Mutating a helical minibinder against a viral gamma-glutamylcyclotransferase

The starting design was an 87-residue helical minibinder that lay with its first and third helices against the target, a gamma-glutamylcyclotransferase from Betaentomopoxvirus. All the structures and binding changes described here are a computer model's predictions, not observations.

Target sequence: MYKYYFGYGANQNINYLIKRYNNYNFINYKIGIILNYSFKLCYSEIIDSVISTVVRDNNNIIYGVLYEISNEMLHLFDKQEHIDKNVYKRIKLPVIILSEEKIVEAYVYQAINDKDTRMASNFYIYKNIILDAVNNILDYPLWYKKYINYKFQDYYDNSNFYHNNLRT

Starting binder sequence: SLSKEEKNWIRALVKLLLGKEVSVEKVKEVRERLKEIKDIAMFNAVARNLEDYIDEAEDPDSEEIKELRELLEEMREDIKKLKEEEN

A model of the two together, with the target as the first chain:
């Protein structure tokens, strides 16, 4: 039996997913939204990386790419999202499928700790993977493309990387 | 699960979120439903998509675009009022 999975970070990028998992089934995606959540960047000390998450926000929505995946694929995502190390937790959220006028429950990965704002060396590669997807998804509105671009710029501008002892 | 009424208006909402079939009449219909259900995130999303549609219009001074701009301002006031009711 297949499950719904909602990708809002790097996993919005179909080519990235196909390359990472060697699996062409990801081309059978749909576009959806989650209400009352917003996109947020944070740093994970556990994997020394900038990562993305969803946070509760009554004024906002988040766009993403919805995939139908097997239980086997779900277990692979759990491993890659470092569930066992408490980087992410897997939750279920209602997703409105824009092409089908219906709502489904989908698995979403949410960062357990979303408060660290440090910079990491993976930032530009991570940013490029996400923005490559976001800027080229036709069903994403212009305001959302601008908003996600801004979130990356804002993270770069407000990171404490150059103001902390990292220079020494 | 969704009722038939909820499914019908979700269809109208989705079309506005995709920038398809935007008209004064459709925006008014969706606005009245959003005022009833009082979902601020959904209302904001519609308002943001309507703003994009208006900003990308070929004739920003047409009567239709002027009326849509007035509706957008009214929807922004609706959202402000809803936020105040939550406090």
């Amino acid at each position: 039996m297949y499950k719904y999975y909602f990708g809002y970070g790097a996993n919005q990028n179909i080519n990235y997913l196909i390359k990472r998992y060697n699996n062409y089934n990801f081309i059978n995606y749909k576009i959806g939204i989650i209400l009352n959540y917003s996109f947020k960047l944070c740093y994970s000390e556990i994997i020394d990386s900038v990562i993305s998450t969803v946070v509760r926000d009554n004024n906002n929505i988040i766009y993403g790419v919805l995939y139908e995946i097997s239980n086997e694929m779900l277990h692979l995502f759990d491993k890659q999202e470092h569930i066992d190390k408490n980087v992410y937790k897997r939750i279920k959220l209602p997703v409105i499928i824009l092409s089908e006028e219906k709502i489904v429950e989908a698995y979403v990965y949410q960062a357990i700790n979303d408060k660290d704002t440090r910079m990491a060396s993976n930032f530009y590669i991570y940013k490029n993977i996400i923005l490559d997807a976001v800027n080229n998804i036709l069903d994403y509105p212009l305001w959302y493309k601008k908003y996600i671009n801004y979130k990356f710029q804002d993270y770069y501008d407000n990171s404490n990387f150059y103001h902390n002892n990292l220079r020494t | 699960s969704l009722s038939k009424e909820e499914k019908n208006w979700i269809r109208a909402l989705v079309k506005l979120l995709l920038g398809k079939e935007v008209s004064v009449e459709k925006v008014k219909e969706v606005r009245e439903r959003l005022k009833e259900i009082k979902d601020i995130a959904m209302f904001n999303a519609v308002a943001r998509n309507l703003e994009d549609y208006i900003d990308e219009a070929e004739d920003p001074d047409s009567e239709e675009i002027k009326e849509l701009r007035e509706l957008l301002e009214e929807m922004r006031e609706d959202i402000k009022k809803l936020k105040e009711e939550e406090n």

Helix 1 rested on the target's Leu98, Glu101 and Asp139. Helix 3 ran from the target's Leu35, Asn36 and the Asn58–Ile61 stretch across to Pro141, Leu142 and Trp143. Every mutation below was made in the binder.

The first step was Val14→Phe in helix 1, where the valine had touched only the target's Leu98. Predicted affinity improved over the starting design, and the mutation was kept. The ring reached the target's Ile96 and Glu101 as well as Leu98, probably covering greasy surface that valine was too short to reach. The binder's Leu17 and Lys20 also picked up contacts, while its Leu18 and Ala41 lost some.

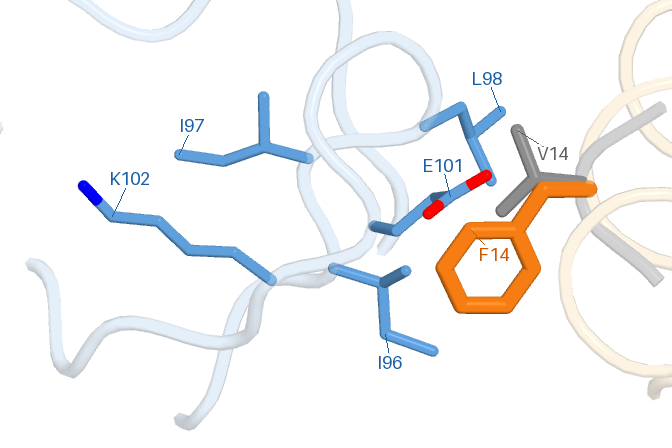
Val14→Phe beside the target's Ile96, Leu98 and Glu101, with the old side chain gray, the new one orange and target residues blue. In every panel, a dashed line is a polar contact in that particular model; a bond that most other predictions lack is treated as absent in the text.

Next came Asn49→Ala in helix 3 and Lys83→Gln in helix 4. The asparagine had lain against the target's Pro141 and Trp143, hydrogen-bonding to the latter, and the lysine had grazed Asn59. As a result of the pair, computed affinity rose, and both were carried forward. Ala49 only brushed Trp143, but Gln83 made a hydrogen bond to the target's Asn59. That bond may have been the gain, though the two mutations were not separated.

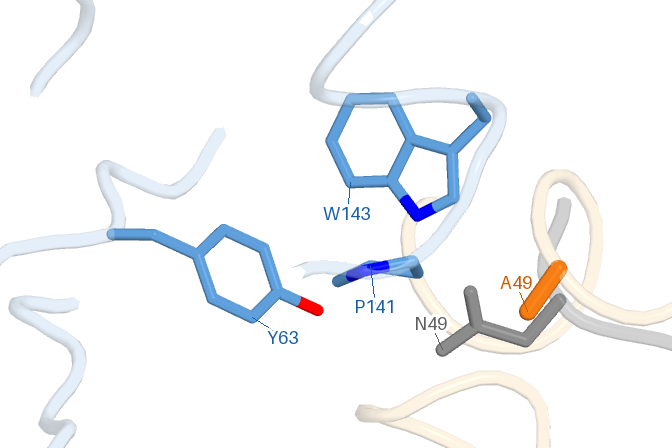
Asn49→Ala near the target's Tyr63, Pro141 and Trp143.

The third step combined Phe14→Lys, Leu18→Phe, Lys20→Glu and Glu56→Ala. On the target, Phe14 had covered Ile96, Leu98 and Glu101, Leu18 had touched Leu98, Lys20 had paired with Asp139, and Glu56 had leaned on Leu142. This binder was predicted to hold far more loosely than the best design so far and was dropped. Lys14 and Phe18 touched only Leu98, and Glu20 and Ala56 made no lasting contact. Putting a charge where the ring had covered hydrophobic surface was one plausible cost.

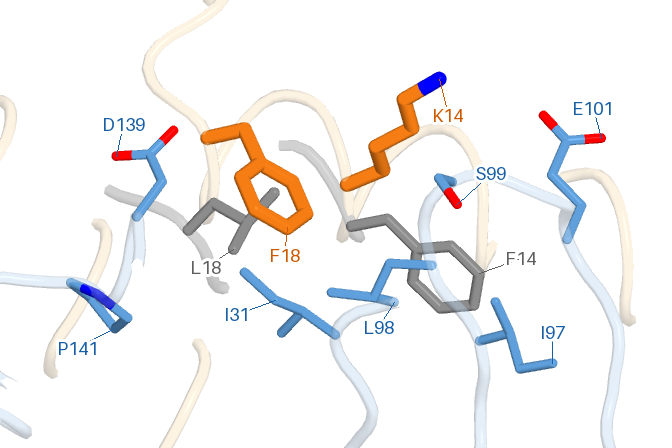
Leu18→Phe and Phe14→Lys near the target's Leu98, Glu101 and Asp139.

The fourth step made Leu18→Arg, beside the target's Leu98, along with Phe43→Leu and Leu50→Val, two helix 3 positions with no regular target contact. Here predicted binding fell steeply, and the set was discarded. The model could not place the binder reliably, so there were no contacts to interpret. Shrinking two hydrophobic residues at once may have loosened the binder's own packing.

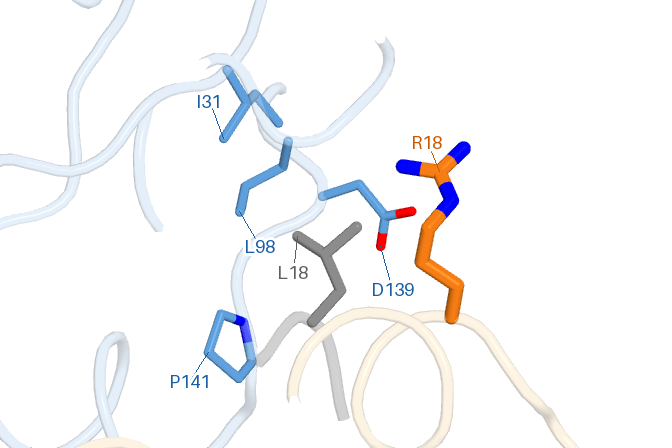
Leu18→Arg, laid onto the earlier design's pose, near the target's Leu98, Asp139 and Pro141.

Leu18→Pro, Lys20→Trp, Asp39→Ser and Arg48→Glu followed. The old residues had respectively touched the target's Leu98, paired with Asp139, grazed Leu35, and bridged Asn60 and Trp143. The variant was expected to lose much of its affinity and was set aside. Again no trustworthy pose emerged. Proline, which lacks a backbone NH, could have distorted helix 1, but it was only one of four changes.

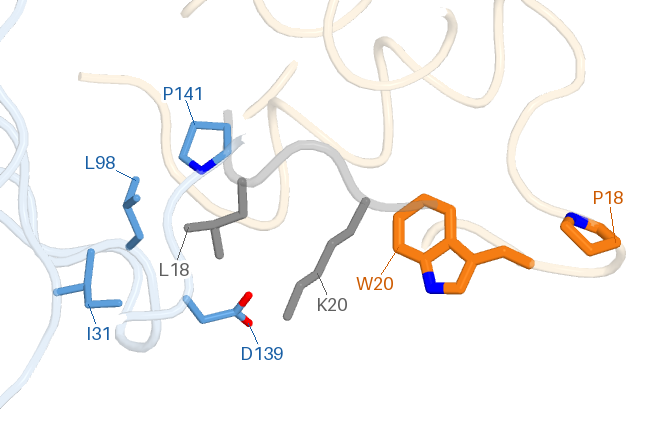
Leu18→Pro and Lys20→Trp, laid onto the earlier design's pose, near the target's Leu98, Asp139 and Pro141.

The sixth step made Asp39→Asn, Met42→Leu and Arg48→His. Asp39 had grazed the target's Leu35, Met42 had packed against it, and Arg48 had hydrogen-bonded to Asn60 while lying on Trp143. Modelled affinity improved, making this the best design so far. Asn39 stayed peripheral, Leu42 held Leu35, and His48 kept Trp143 without the Asn60 bond. The binder's Ala41 regained a backbone hydrogen bond to Asn58, and its Ala45 reached Trp143, suggesting that more compact side chains let helix 3 settle closer.

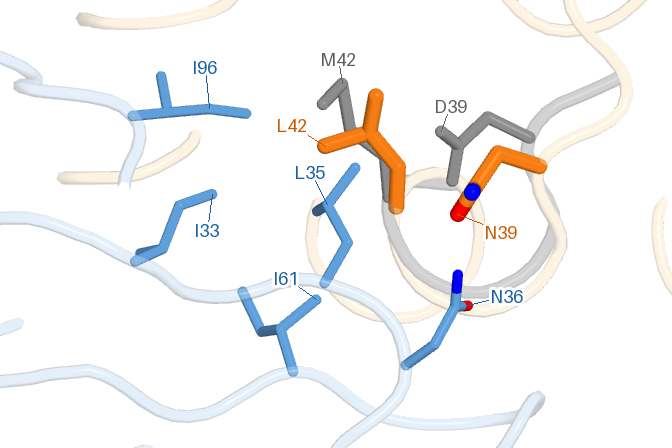
Met42→Leu and Asp39→Asn near the target's Leu35, Asn36 and Ile61.

Then came Leu42→Met, His48→Arg, Ala49→Ser and Gln83→Glu, at positions that had met the target's Leu35 (42), Trp143 (48 and, lightly, 49) and Asn59 (83). With these, computed affinity decreased, and none was kept. Met42 still touched Leu35, Arg48 recovered its bond to Asn60, and Ser49 bonded to Trp143, but Glu83 lost the bond to Asn59. The added hydrogen bonds apparently did not make up for the other changes.

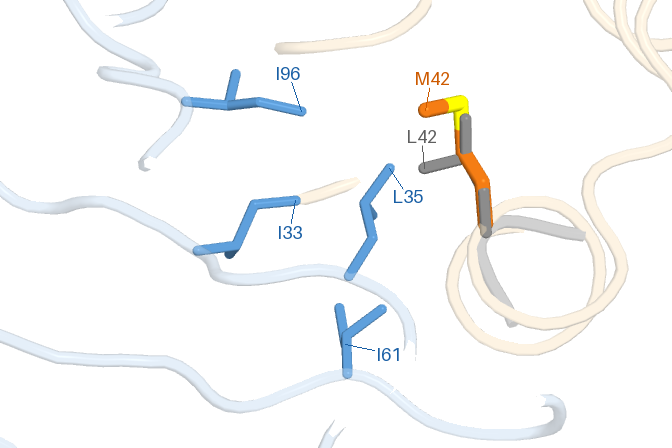
Leu42→Met among the target's Ile33, Leu35, Ile61 and Ile96.

The eighth step made Lys4→Glu and Lys7→Arg in helix 1, and Lys20→Glu and Glu21→Pro in the following loop. Lys7 had grazed the target's Glu101 and Lys20 had formed a salt bridge with Asp139, while the other two had stayed clear. This binder was predicted to bind more tightly, and all four were retained. Only Arg7 touched the target, lying against Glu101, whose charge it complements. Proline may have stiffened the loop, and the salt bridge was evidently dispensable in this combination.

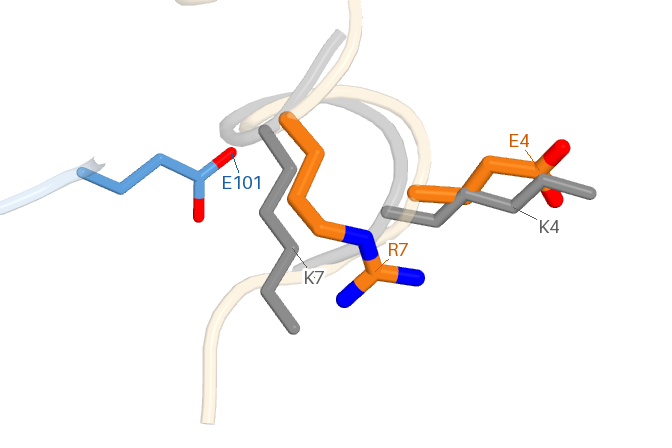
Lys7→Arg and Lys4→Glu with the target's Glu101.

Ala49→Leu, Glu56→Leu and Glu86→Tyr came next. Ala49 had brushed the target's Trp143, Glu56 had rested on Leu142, and Glu86, in helix 4, had just reached Asn58. Here the mutations lowered predicted binding and were dropped. Leu49 packed against Pro141 and Trp143, Leu56 kept Leu142, and Tyr86 hydrogen-bonded to Asn58, yet the binder's Ala45 lost Trp143. Bulk at 49 may have propped helix 3 away from the tryptophan.

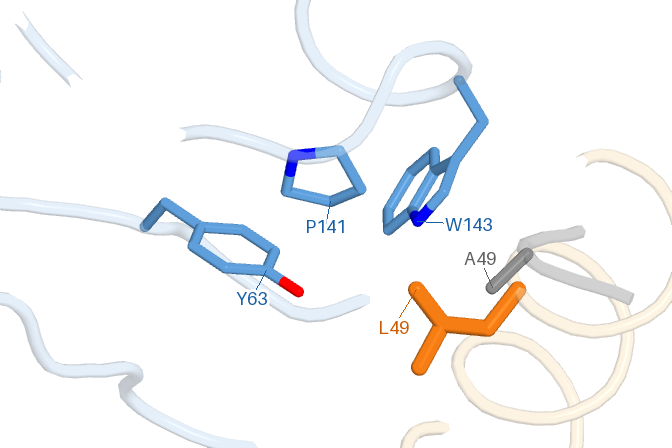
Ala49→Leu near the target's Tyr63, Pro141 and Trp143.

The tenth step made Ala41→Gln, Gln83→Val and Glu86→Asp. Ala41 had nestled among the target's Asn36, Asn59 and Asn60, its backbone bonded to that of Asn58. Gln83 had bonded to Asn59, and Glu86 had skimmed Asn58. The variant was expected to lose affinity heavily and was rejected. It had no dependable pose. Glutamine was probably too large for the alanine's niche, and valine could not offer the side-chain bond to Asn59.

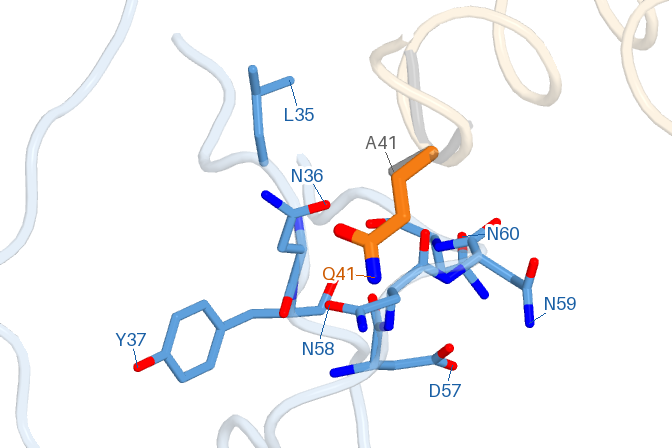
Ala41→Gln, laid onto the earlier design's pose, near the target's Asn36, Asn58, Asn59 and Asn60.

The following step combined Ile10→Met, Leu18→Glu, Ala45→Val and Glu56→Pro. Ile10 by then had no consistent contact, while Leu18 touched the target's Leu98, Ala45 its Ile61 and Trp143, and Glu56 its Leu142. Modelled affinity ended far below the best design so far, which stood. Met10 stayed clear and Glu18 still touched Leu98, but Val45 lost Trp143 and Pro56 lost Leu142. A branched residue and a proline may have unsettled helix 3, and an acid near the target's Asp139 could have added repulsion.

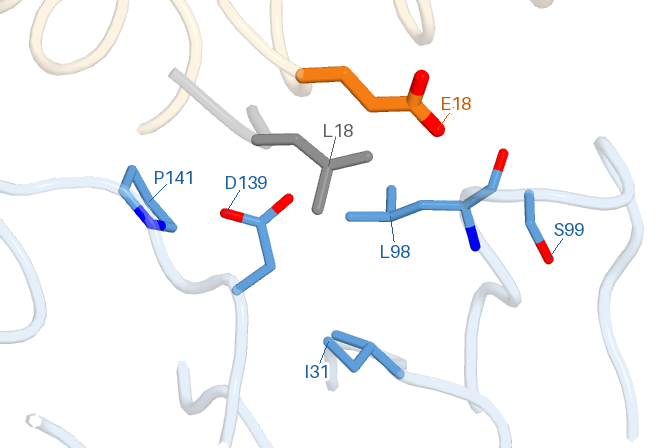
Leu18→Glu near the target's Leu98, Asp139 and Pro141.

The twelfth step made Ile10→Leu, Leu18→His, Gly19→Ser and Glu86→Lys. Ile10 had been out of contact, Leu18 had lain on the target's Leu98, and Gly19 and Glu86 had skimmed Pro141 and Asn58, respectively. As a result, computed affinity dropped sharply, and the set was discarded. Apart from Lys86 leaving Asn58, the contacts hardly changed, and they do not explain the loss.

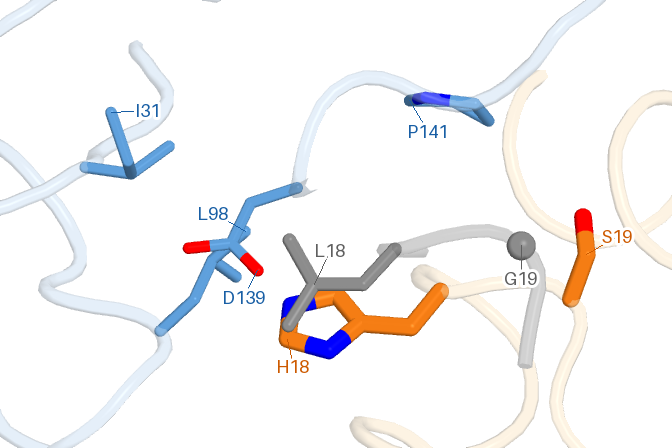
Leu18→His and Gly19→Ser near the target's Leu98, Asp139 and Pro141.

Arg7→Lys, Leu42→Met, His48→Arg and Ala49→Asn then restored four starting residues. Arg7 had met the target's Glu101, Leu42 its Leu35, and His48 and, lightly, Ala49 its Trp143. This binder was predicted to bind more loosely and was not kept. Arg48 bonded to Asn60 and Asn49 to Tyr63 and Trp143, but Lys7 left Glu101, the binder's Ala41 lost Asn59, and its Ala45 lost Trp143. Close seating of helix 3 seemed to matter more than extra hydrogen bonds.

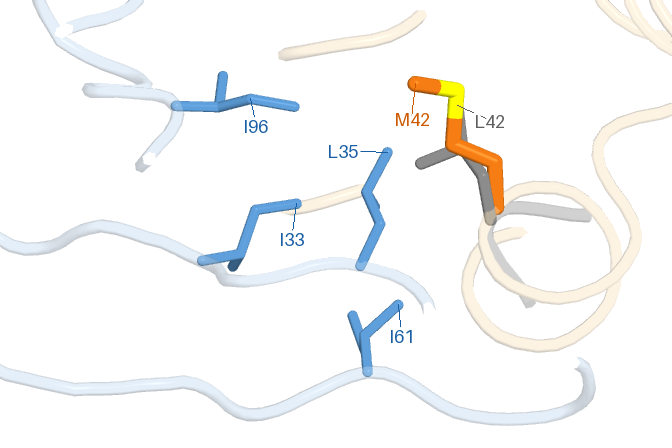
Leu42→Met beside the target's Leu35, with Ile33, Ile61 and Ile96 nearby.

The fourteenth step made Leu17→Ala, Leu18→Phe and Gln83→Asn. Both leucines had packed against the target's Leu98, Leu17 also had a backbone hydrogen bond with Tyr63, and Gln83 had bonded to Asn59. Here predicted binding fell a long way, and the mutations were dropped. Asn83 kept its bond, but the binder shifted, leaving positions 17 and 18 out of contact and losing the target's Leu35 and Leu142. The leucines had probably helped anchor helix 1.

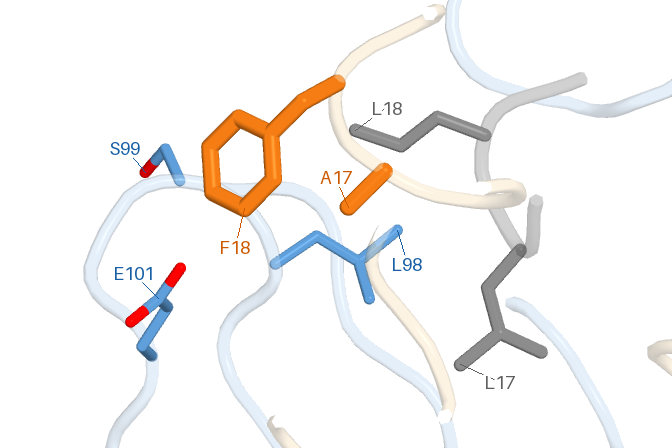
Leu18→Phe and Leu17→Ala, with the old binder laid onto the new pose, near the target's Leu98, Ser99 and Glu101.

The fifteenth step made Leu18→Arg, Glu29→Lys, Lys38→Gly and Leu50→Val. Of the old residues, only Leu18 had regularly touched the target, at Leu98. The variant was expected to gain affinity and was kept. Arg18 still lay on Leu98 and added a hydrogen bond to its backbone, while the binder's Leu17 reached Ile33. Arginine plausibly suited this edge because it pairs a greasy stem with a hydrogen-bonding tip. Arg18 and Val50 had both appeared in the fourth step, which casts suspicion on Phe43→Leu there, although the backgrounds differed.

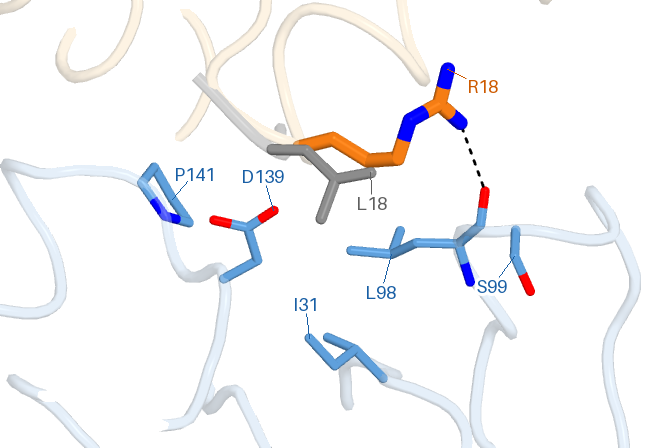
Leu18→Arg near the target's Leu98, Ser99 and Asp139.

That design was the best overall, with a confidently modelled interface and predicted binding far better than at the start.

Final binder sequence: SLSEEERNWIRALFKLLRGEPVSVEKVKKVRERLKEIGNIALFNAVAHAVEDYIDEAEDPDSEEIKELRELLEEMREDIKKLQEEEN

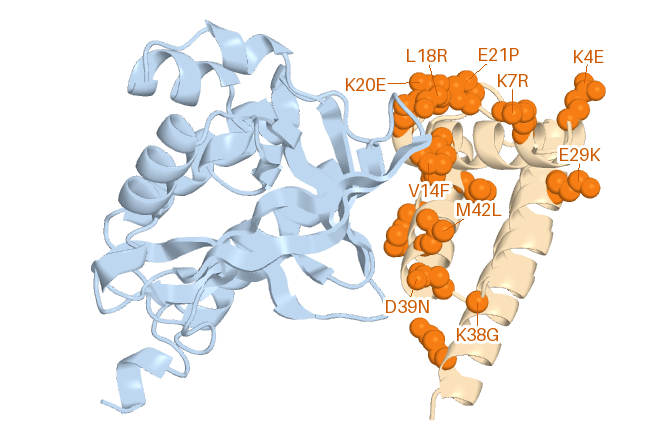
The final complex, with the target pale blue, the binder pale orange and side chains that differ from the start as orange spheres.

For this target, the predictions favor covering the Ile96–Leu98 patch with an aromatic ring at binder position 14, the only mutation tested alone, backed by leucine at 17 and arginine or leucine at 18. Along helix 3 they favor a close fit: alanine at 41 against the target's Asn58–Asn60, leucine at 42 on Leu35, alanine at 45 on Ile61 and Trp143, and histidine at 48 and alanine at 49 beside Trp143. The binder's Ile40, Asn44 and Gln83 held the target's Asn59, the last two by hydrogen bonds, while its Asp52 bonded to the backbone of Leu142 and Trp143 and its Glu56 rested on Leu142. With the caution that these changes came in groups, the predictions argue against larger residues at 41, 45 and 49, lysine at 14, alanine at 17, prolines within the helices, and hydrogen bonds bought at the expense of snug packing.